Target: ribosome hibernation promoting factor from Cellvibrionales.

Target sequence: MQINITGHHVEITDAIRDAVNAKMEKIQQQFPDVASIHVIATVEKHEQIAEASTHYLGQDVSAKAKAGDLYQAINEMTSKLTSLMKRQKEKVKSHSHEKPLAVEEIATETEIEIEQD

Starting binder: DEEEELEEELRILEEMLANMIRQFFYFLREYEEEFRRGGGDEDLIEDFFRFIRFHRKNFRNIRRRIRRIERRLQ

Modelled complex:
């Protein structure tokens, strides 16, 4: 899994990178299919923001949190991202069980009808 | 285990505190320059007090979390 970190008004120090990596390792353990996550850390005079975005199981997923410090913002963002990815995993799992046979049925019917025309 | 997780959290929080201190002084220098250029505009003064209050609260909170972890590791 590849993690790209961008800073806005904040240098991406080893501490920020370590904090992000520690949280994203836990996400990788729960969602091993994730190829990459882009994290944006923003520090302003009156707010600290962490945002993450990824593409997971056919869907773009993003989460954002504001807090009094960047570590807390990263923690809260990670919790939100985890919840969204769990929902996407369950959504895809539901569709997996729905019908692989639907594609097979369509192909069979199409073959027969095309030849009659 | 729990002890290893607490030690990792402590290290990260101490580095985050150092980063917050650097950020605080960076913004403080910006306020200092704005006050020199424009003087005591009421909006600037109010914004500066909000900035101080925001950072005082955040420093207190992160230091409290650090102390809690240190006590648990002892």
């Amino acid at each position: 899994m590849q993690i790209n970190i961008t800073g806005h008004h904040v240098e991406i120090t080893d501490a920020i990178r370590d904090a992000v990596n520690a949280k994203m390792e836990k996400i990788q353990q729960q969602f091993p299919d994730v190829a990459s996550i882009h994290v944006i850390a923003t520090v302003e005079k009156h707010e600290q923001i962490a945002e993450a975005s990824t593409h997971y199981l056919g869907q773009d997923v993003s989460a954002k949190a504001k807090a009094g410090d960047l570590y807390q913002a990263i923690n809260e963002m990670t919790s939100k991202l985890t919840s969204l990815m769990k929902r996407q995993k369950e959504k895809v799992k539901s569709h997996s069980h729905e019908k692989p046979l639907a594609v097979e049925e369509i192909a069979t019917e199409t073959e027969i009808e095309i030849e009659q025309d | 285990d729990e002890e290893e997780e607490l030690e990792e959290e402590l290290r990260i929080l101490e580095e985050m505190l150092a980063n917050m201190i650097r950020q605080f002084f960076y913004f403080l220098r910006e306020y200092e320059e704005e006050f020199r250029r424009g003087g005591g505009d009421e909006d600037l003064i109010e914004d500066f007090f909000r900035f101080i209050r925001f950072h005082r609260k955040n420093f207190r909170n992160i230091r409290r979390r650090i102390r809690r972890i240190e006590r648990r590791l002892q």

All structures were computed models of the target with its binder, so every binding outcome was a prediction rather than a measurement.

Candidate 1 carried the binder mutations E15L/R65T and ranked about level with the starting design, which remained the baseline. L15 lay against target A15 as the glutamate had. T65 gave up the arginine's packing against target Y71 and its hydrogen bond to Q72. Meanwhile, binder M16 reached target A15 and L70, and binder E9 switched from packing to hydrogen bonding with target Y71. These gains may have offset the losses.

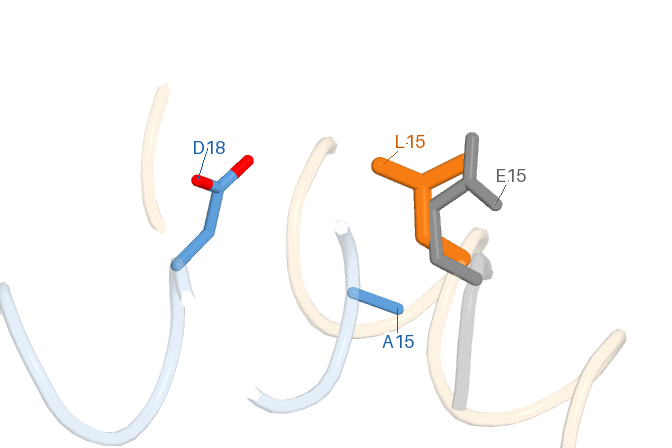
E15L near target A15 and D18, with the old side chain in gray, the new one in orange and target residues in blue. The close-ups each come from a single predicted structure, whose polar contacts are dashed; some don't hold up in repeat predictions, and the text doesn't count them.

Candidate 2, Y31H, had weaker predicted binding and was dropped. The tyrosine, in the binder's first helix, had rested against target K45, whereas the histidine could not be placed with confidence. A large aromatic ring may cover the lysine's hydrocarbon stem better, though the uncertain placement left that explanation tentative.

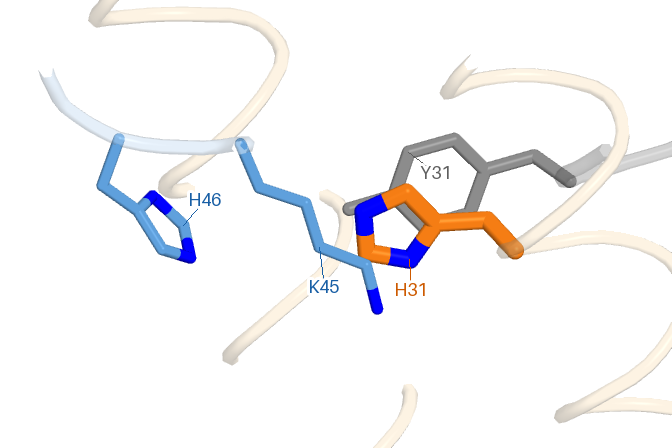
Y31H with target K45 and H46.

Candidate 3, E34D, left computed binding essentially unchanged and was not kept. The glutamate had formed a salt bridge with target K45, which the shorter aspartate hardly reached. Binder D47 also gained packing against target H46. The salt bridge from position 34 appeared dispensable.

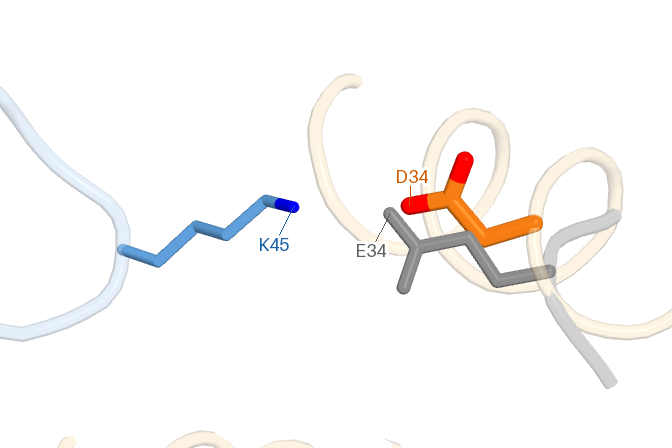
E34D beside target K45.

Candidate 4, I62Q in the second helix, ranked higher and became the baseline. The isoleucine had made no consistent target contact, and the glutamine only grazed target Y71, so direct contact explained little. Elsewhere, binder E9 gained a hydrogen bond to target Y71, binder M16 reached target L70, and binder I12 traded target Y71 for D18, while binder M20 lost target D69. The benefit may have come from a small shift in how the helices sat.

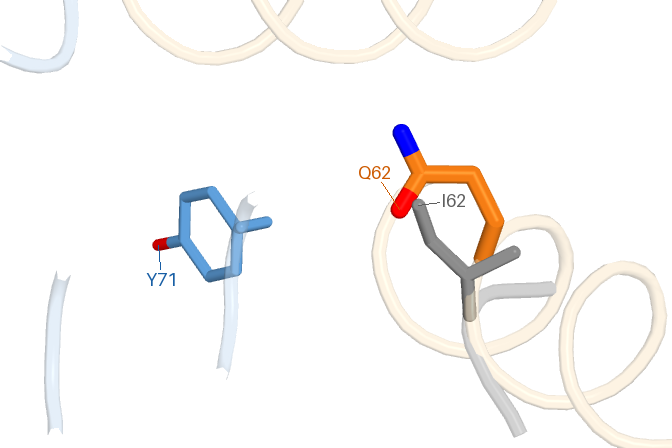
I62Q near target Y71.

With L13I, candidate 5, predicted affinity decreased, and the leucine stayed. Both side chains packed against target Y71, and binder M20 regained target D69, so the contacts did not account for the decline.

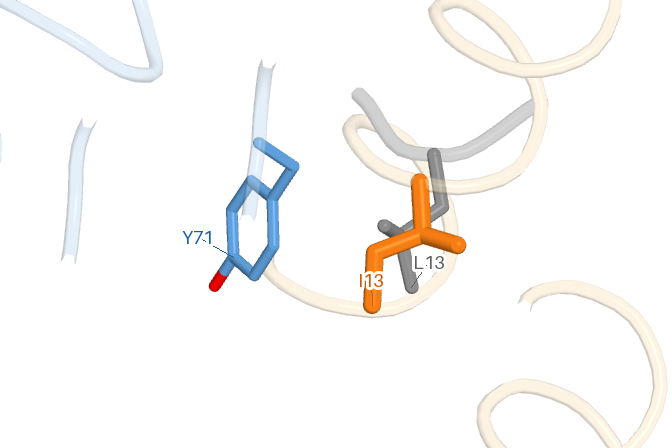
L13I next to target Y71.

Candidate 6, R50Q, made no appreciable difference to the ranking and was set aside. The arginine had leaned on target H46 from the second helix, while the glutamine merely brushed it. That packing apparently contributed little.

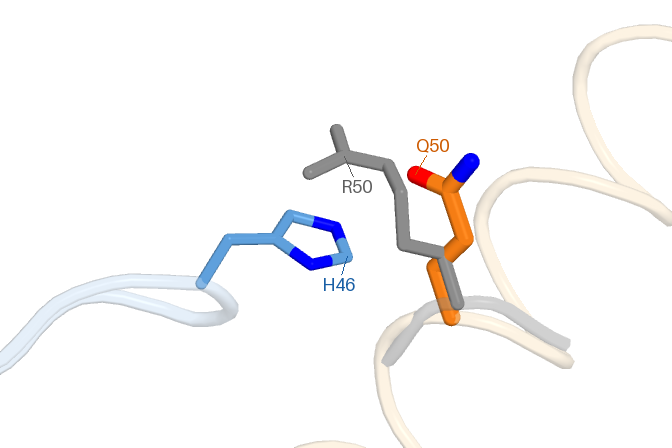
R50Q beside target H46.

Candidate 7 introduced N19Q, and the modelled interaction got much stronger. The asparagine, midway along the first helix, had packed against and hydrogen bonded to target T13. Glutamine preserved those contacts, added a hydrogen bond to the backbone of target E11 and packed against target I16. Its extra methylene probably let the amide reach the loop backbone while offering more surface to the isoleucine. Binder M20 and E30 also gained packing against target D69 and K45, respectively. Q19 was carried forward.

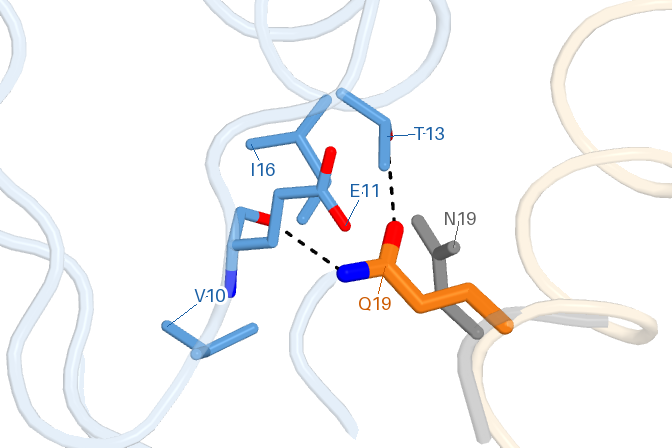
N19Q among target V10, E11, T13 and I16.

Candidate 8, E34Y, ranked lower than the new baseline and was discarded. Tyrosine lost the salt bridge to target K45 and made only glancing contact with it. Since aspartate had lost the same bridge without penalty, the likelier cause was the removal of negative charge near the lysine or the addition of a bulky ring.

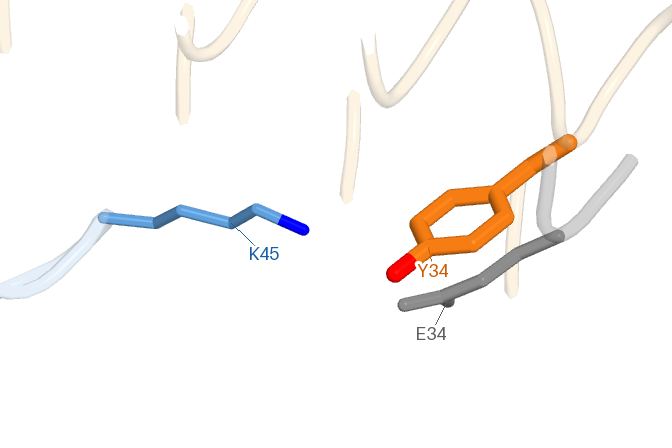
E34Y near target K45.

Computed binding went down sharply for candidate 9, Q19T, so the glutamine stayed. Threonine lost the hydrogen bonds to target T13 and the E11 backbone, and scarcely touched T13 or I16. The packing that binder M20 and E30 had gained also disappeared. Together with the asparagine result, this suggested that position 19 needed reach as well as polarity.

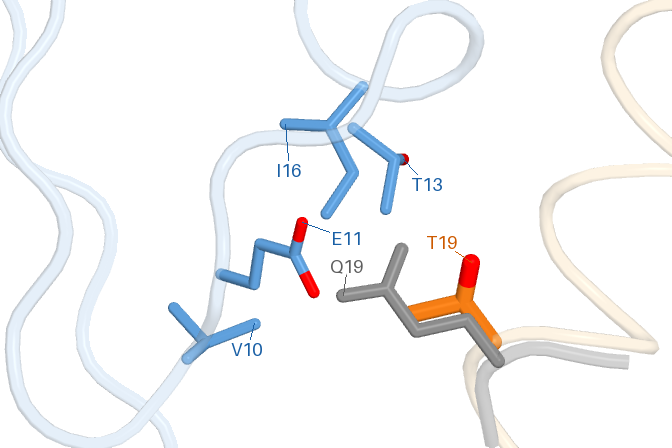
Q19T with target V10, E11, T13 and I16.

Candidate 10, N58G, increased predicted affinity and took over as the baseline. The asparagine had packed against target G68 and hydrogen bonded to its backbone, whereas glycine made only faint contact with G68 and D69. Binder R65 gained a hydrogen bond to target Q72, binder F54 exchanged target K45 for Q48, and binder M20 lost its packing against target D69. Glycine usually destabilizes a helix, but removing this side chain may have let the second helix settle better against the target loop.

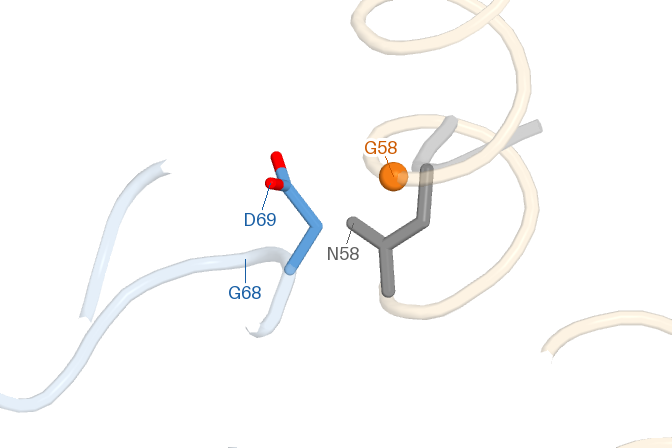
N58G opposite target G68 and D69.

Candidate 11 repeated R50Q on this baseline, and predicted binding again held steady. As before, packing against target H46 dwindled to a light touch at no evident cost. The arginine was retained.

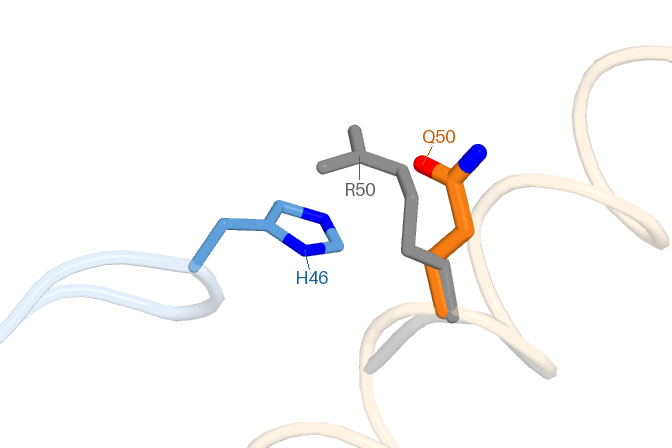
R50Q with target H46.

Candidate 12 combined E9N/R65I, ranked far lower and was dropped. N9 lost the glutamate's hydrogen bond to target Y71. I65 only skimmed target Q72, where the arginine had supplied a hydrogen bond along with packing against Y71 and a salt bridge to D69. New contacts from binder M20 and Q62 to target D69 evidently did not compensate. Losing long polar side chains around target Y71 was a plausible cause, but neither mutation was tested alone, and R65 had been replaced without net cost in candidate 1, on an earlier baseline.

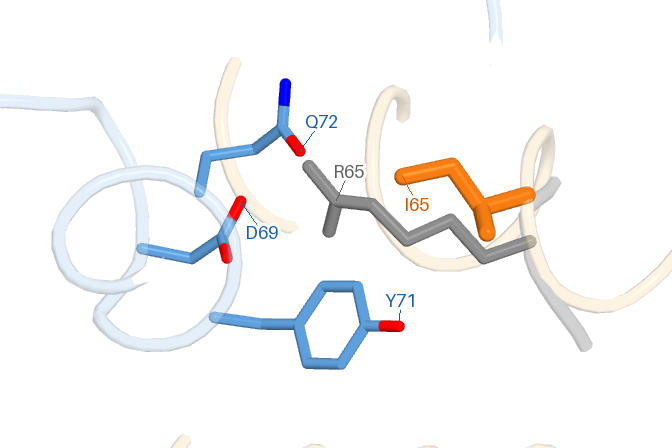
R65I near target D69, Y71 and Q72.

The modelled interaction got weaker with F27L/F54Y, candidate 13, and neither mutation was kept. Binder F27 had spanned target V43, E44 and K45, but leucine reached only K45. Y54 preserved the phenylalanine's packing and added hydrogen bonds to the backbone of target Q48 and A67. Among other shifts, binder D47 and F51 gained backbone hydrogen bonds to target H46, while binder E30 lost its packing and salt bridge with target K45. The losses along target V43 to K45 may have outweighed the new bonds, although the two mutations could not be judged separately.

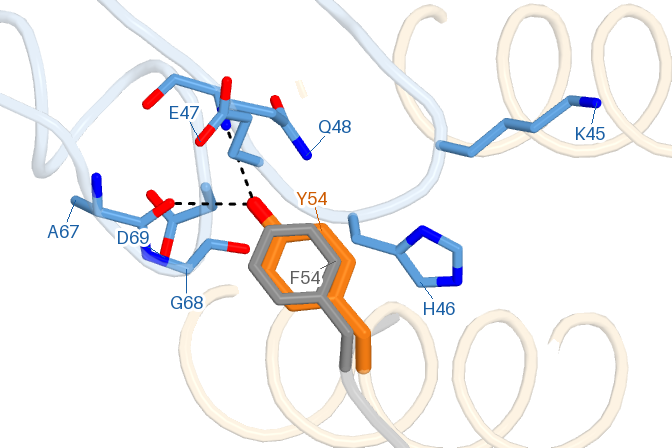
F54Y with target K45 through Q48 and A67 through D69.

Candidate 14, E8N, ranked alongside the baseline, which stood. The glutamate had been close to the like charge of target D18, and the asparagine made no lasting target contact. Any repulsion there seemed too mild to matter.

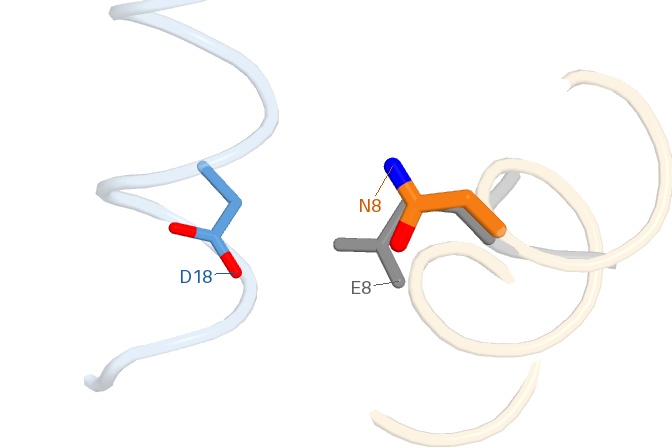
E8N near target D18.

Candidate 15 returned to E34D, with predicted affinity about the same, and was not adopted. Shortening the acid again broke the salt bridge to target K45, supporting the view that this direct pairing added little.

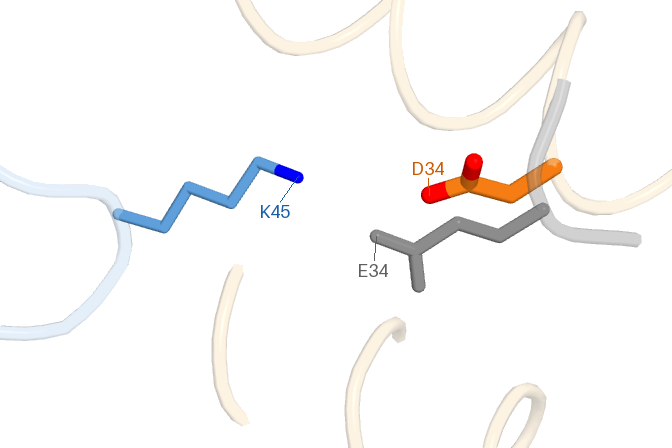
E34D with target K45.

For candidate 16, L13V/M20Q, computed binding went up, and both mutations entered the baseline. Valine maintained the leucine's packing against target Y71. The methionine had hardly met target D69, whereas Q20 packed against it and hydrogen bonded to the backbone of target G68. Binder E9 and I12 gained packing against target Y71, and binder D47 swapped packing for a backbone hydrogen bond with target H46. An amide plausibly suited this polar loop, and the smaller valine may have made room around the tyrosine, but neither effect was isolated.

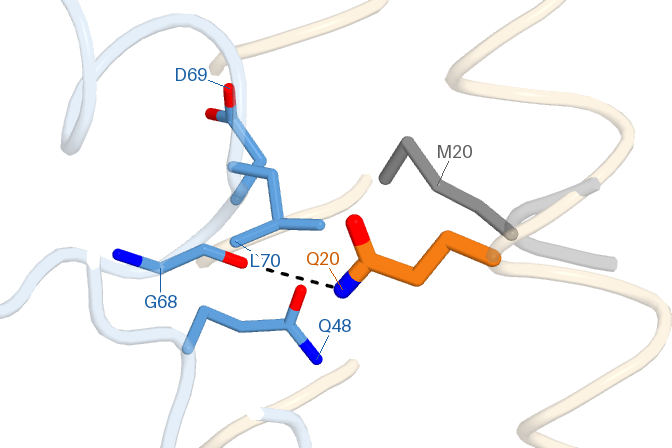
M20Q among target Q48, G68, D69 and L70.

The best design overall was candidate 16, which carried L13V/N19Q/M20Q/N58G/I62Q and ranked far higher than the starting binder.

Final binder: DEEEELEEELRIVEEMLAQQIRQFFYFLREYEEEFRRGGGDEDLIEDFFRFIRFHRKGFRNQRRRIRRIERRLQ

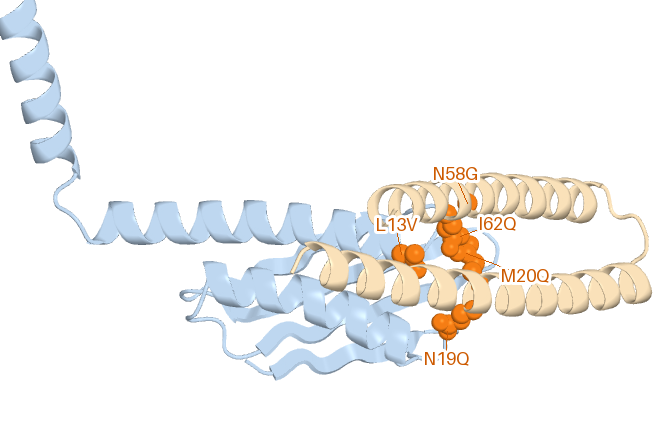
The whole final complex, with the target in pale blue, the binder in pale orange and side chains that differ from the start as orange spheres.

Against this target, the predictions favored a binder whose polar side chains could reach the backbone of the target's loops. The clearest case was glutamine at binder position 19, bonding to target E11 and T13, where the shorter asparagine and threonine did much worse. They also favored glycine at 58 opposite target G68, glutamine at 62 and, as a pair, valine at 13 with glutamine at 20.

Around target Y71, the favored design placed the nonpolar binder residues I12, V13 and M16 between the long, charged E9 and R65. Across target V43 to Q48, it laid the aromatic binder residues F27, Y31, F51 and F54, with binder E30 pairing with target K45. Binder positions 8 and 50 tolerated neutral amides, and 34 accepted either acid. The predictions argued against a short side chain at 19, histidine at 31, tyrosine at 34, isoleucine at 13, and the combinations E9N/R65I and F27L/F54Y, the latter despite its added hydrogen bonds.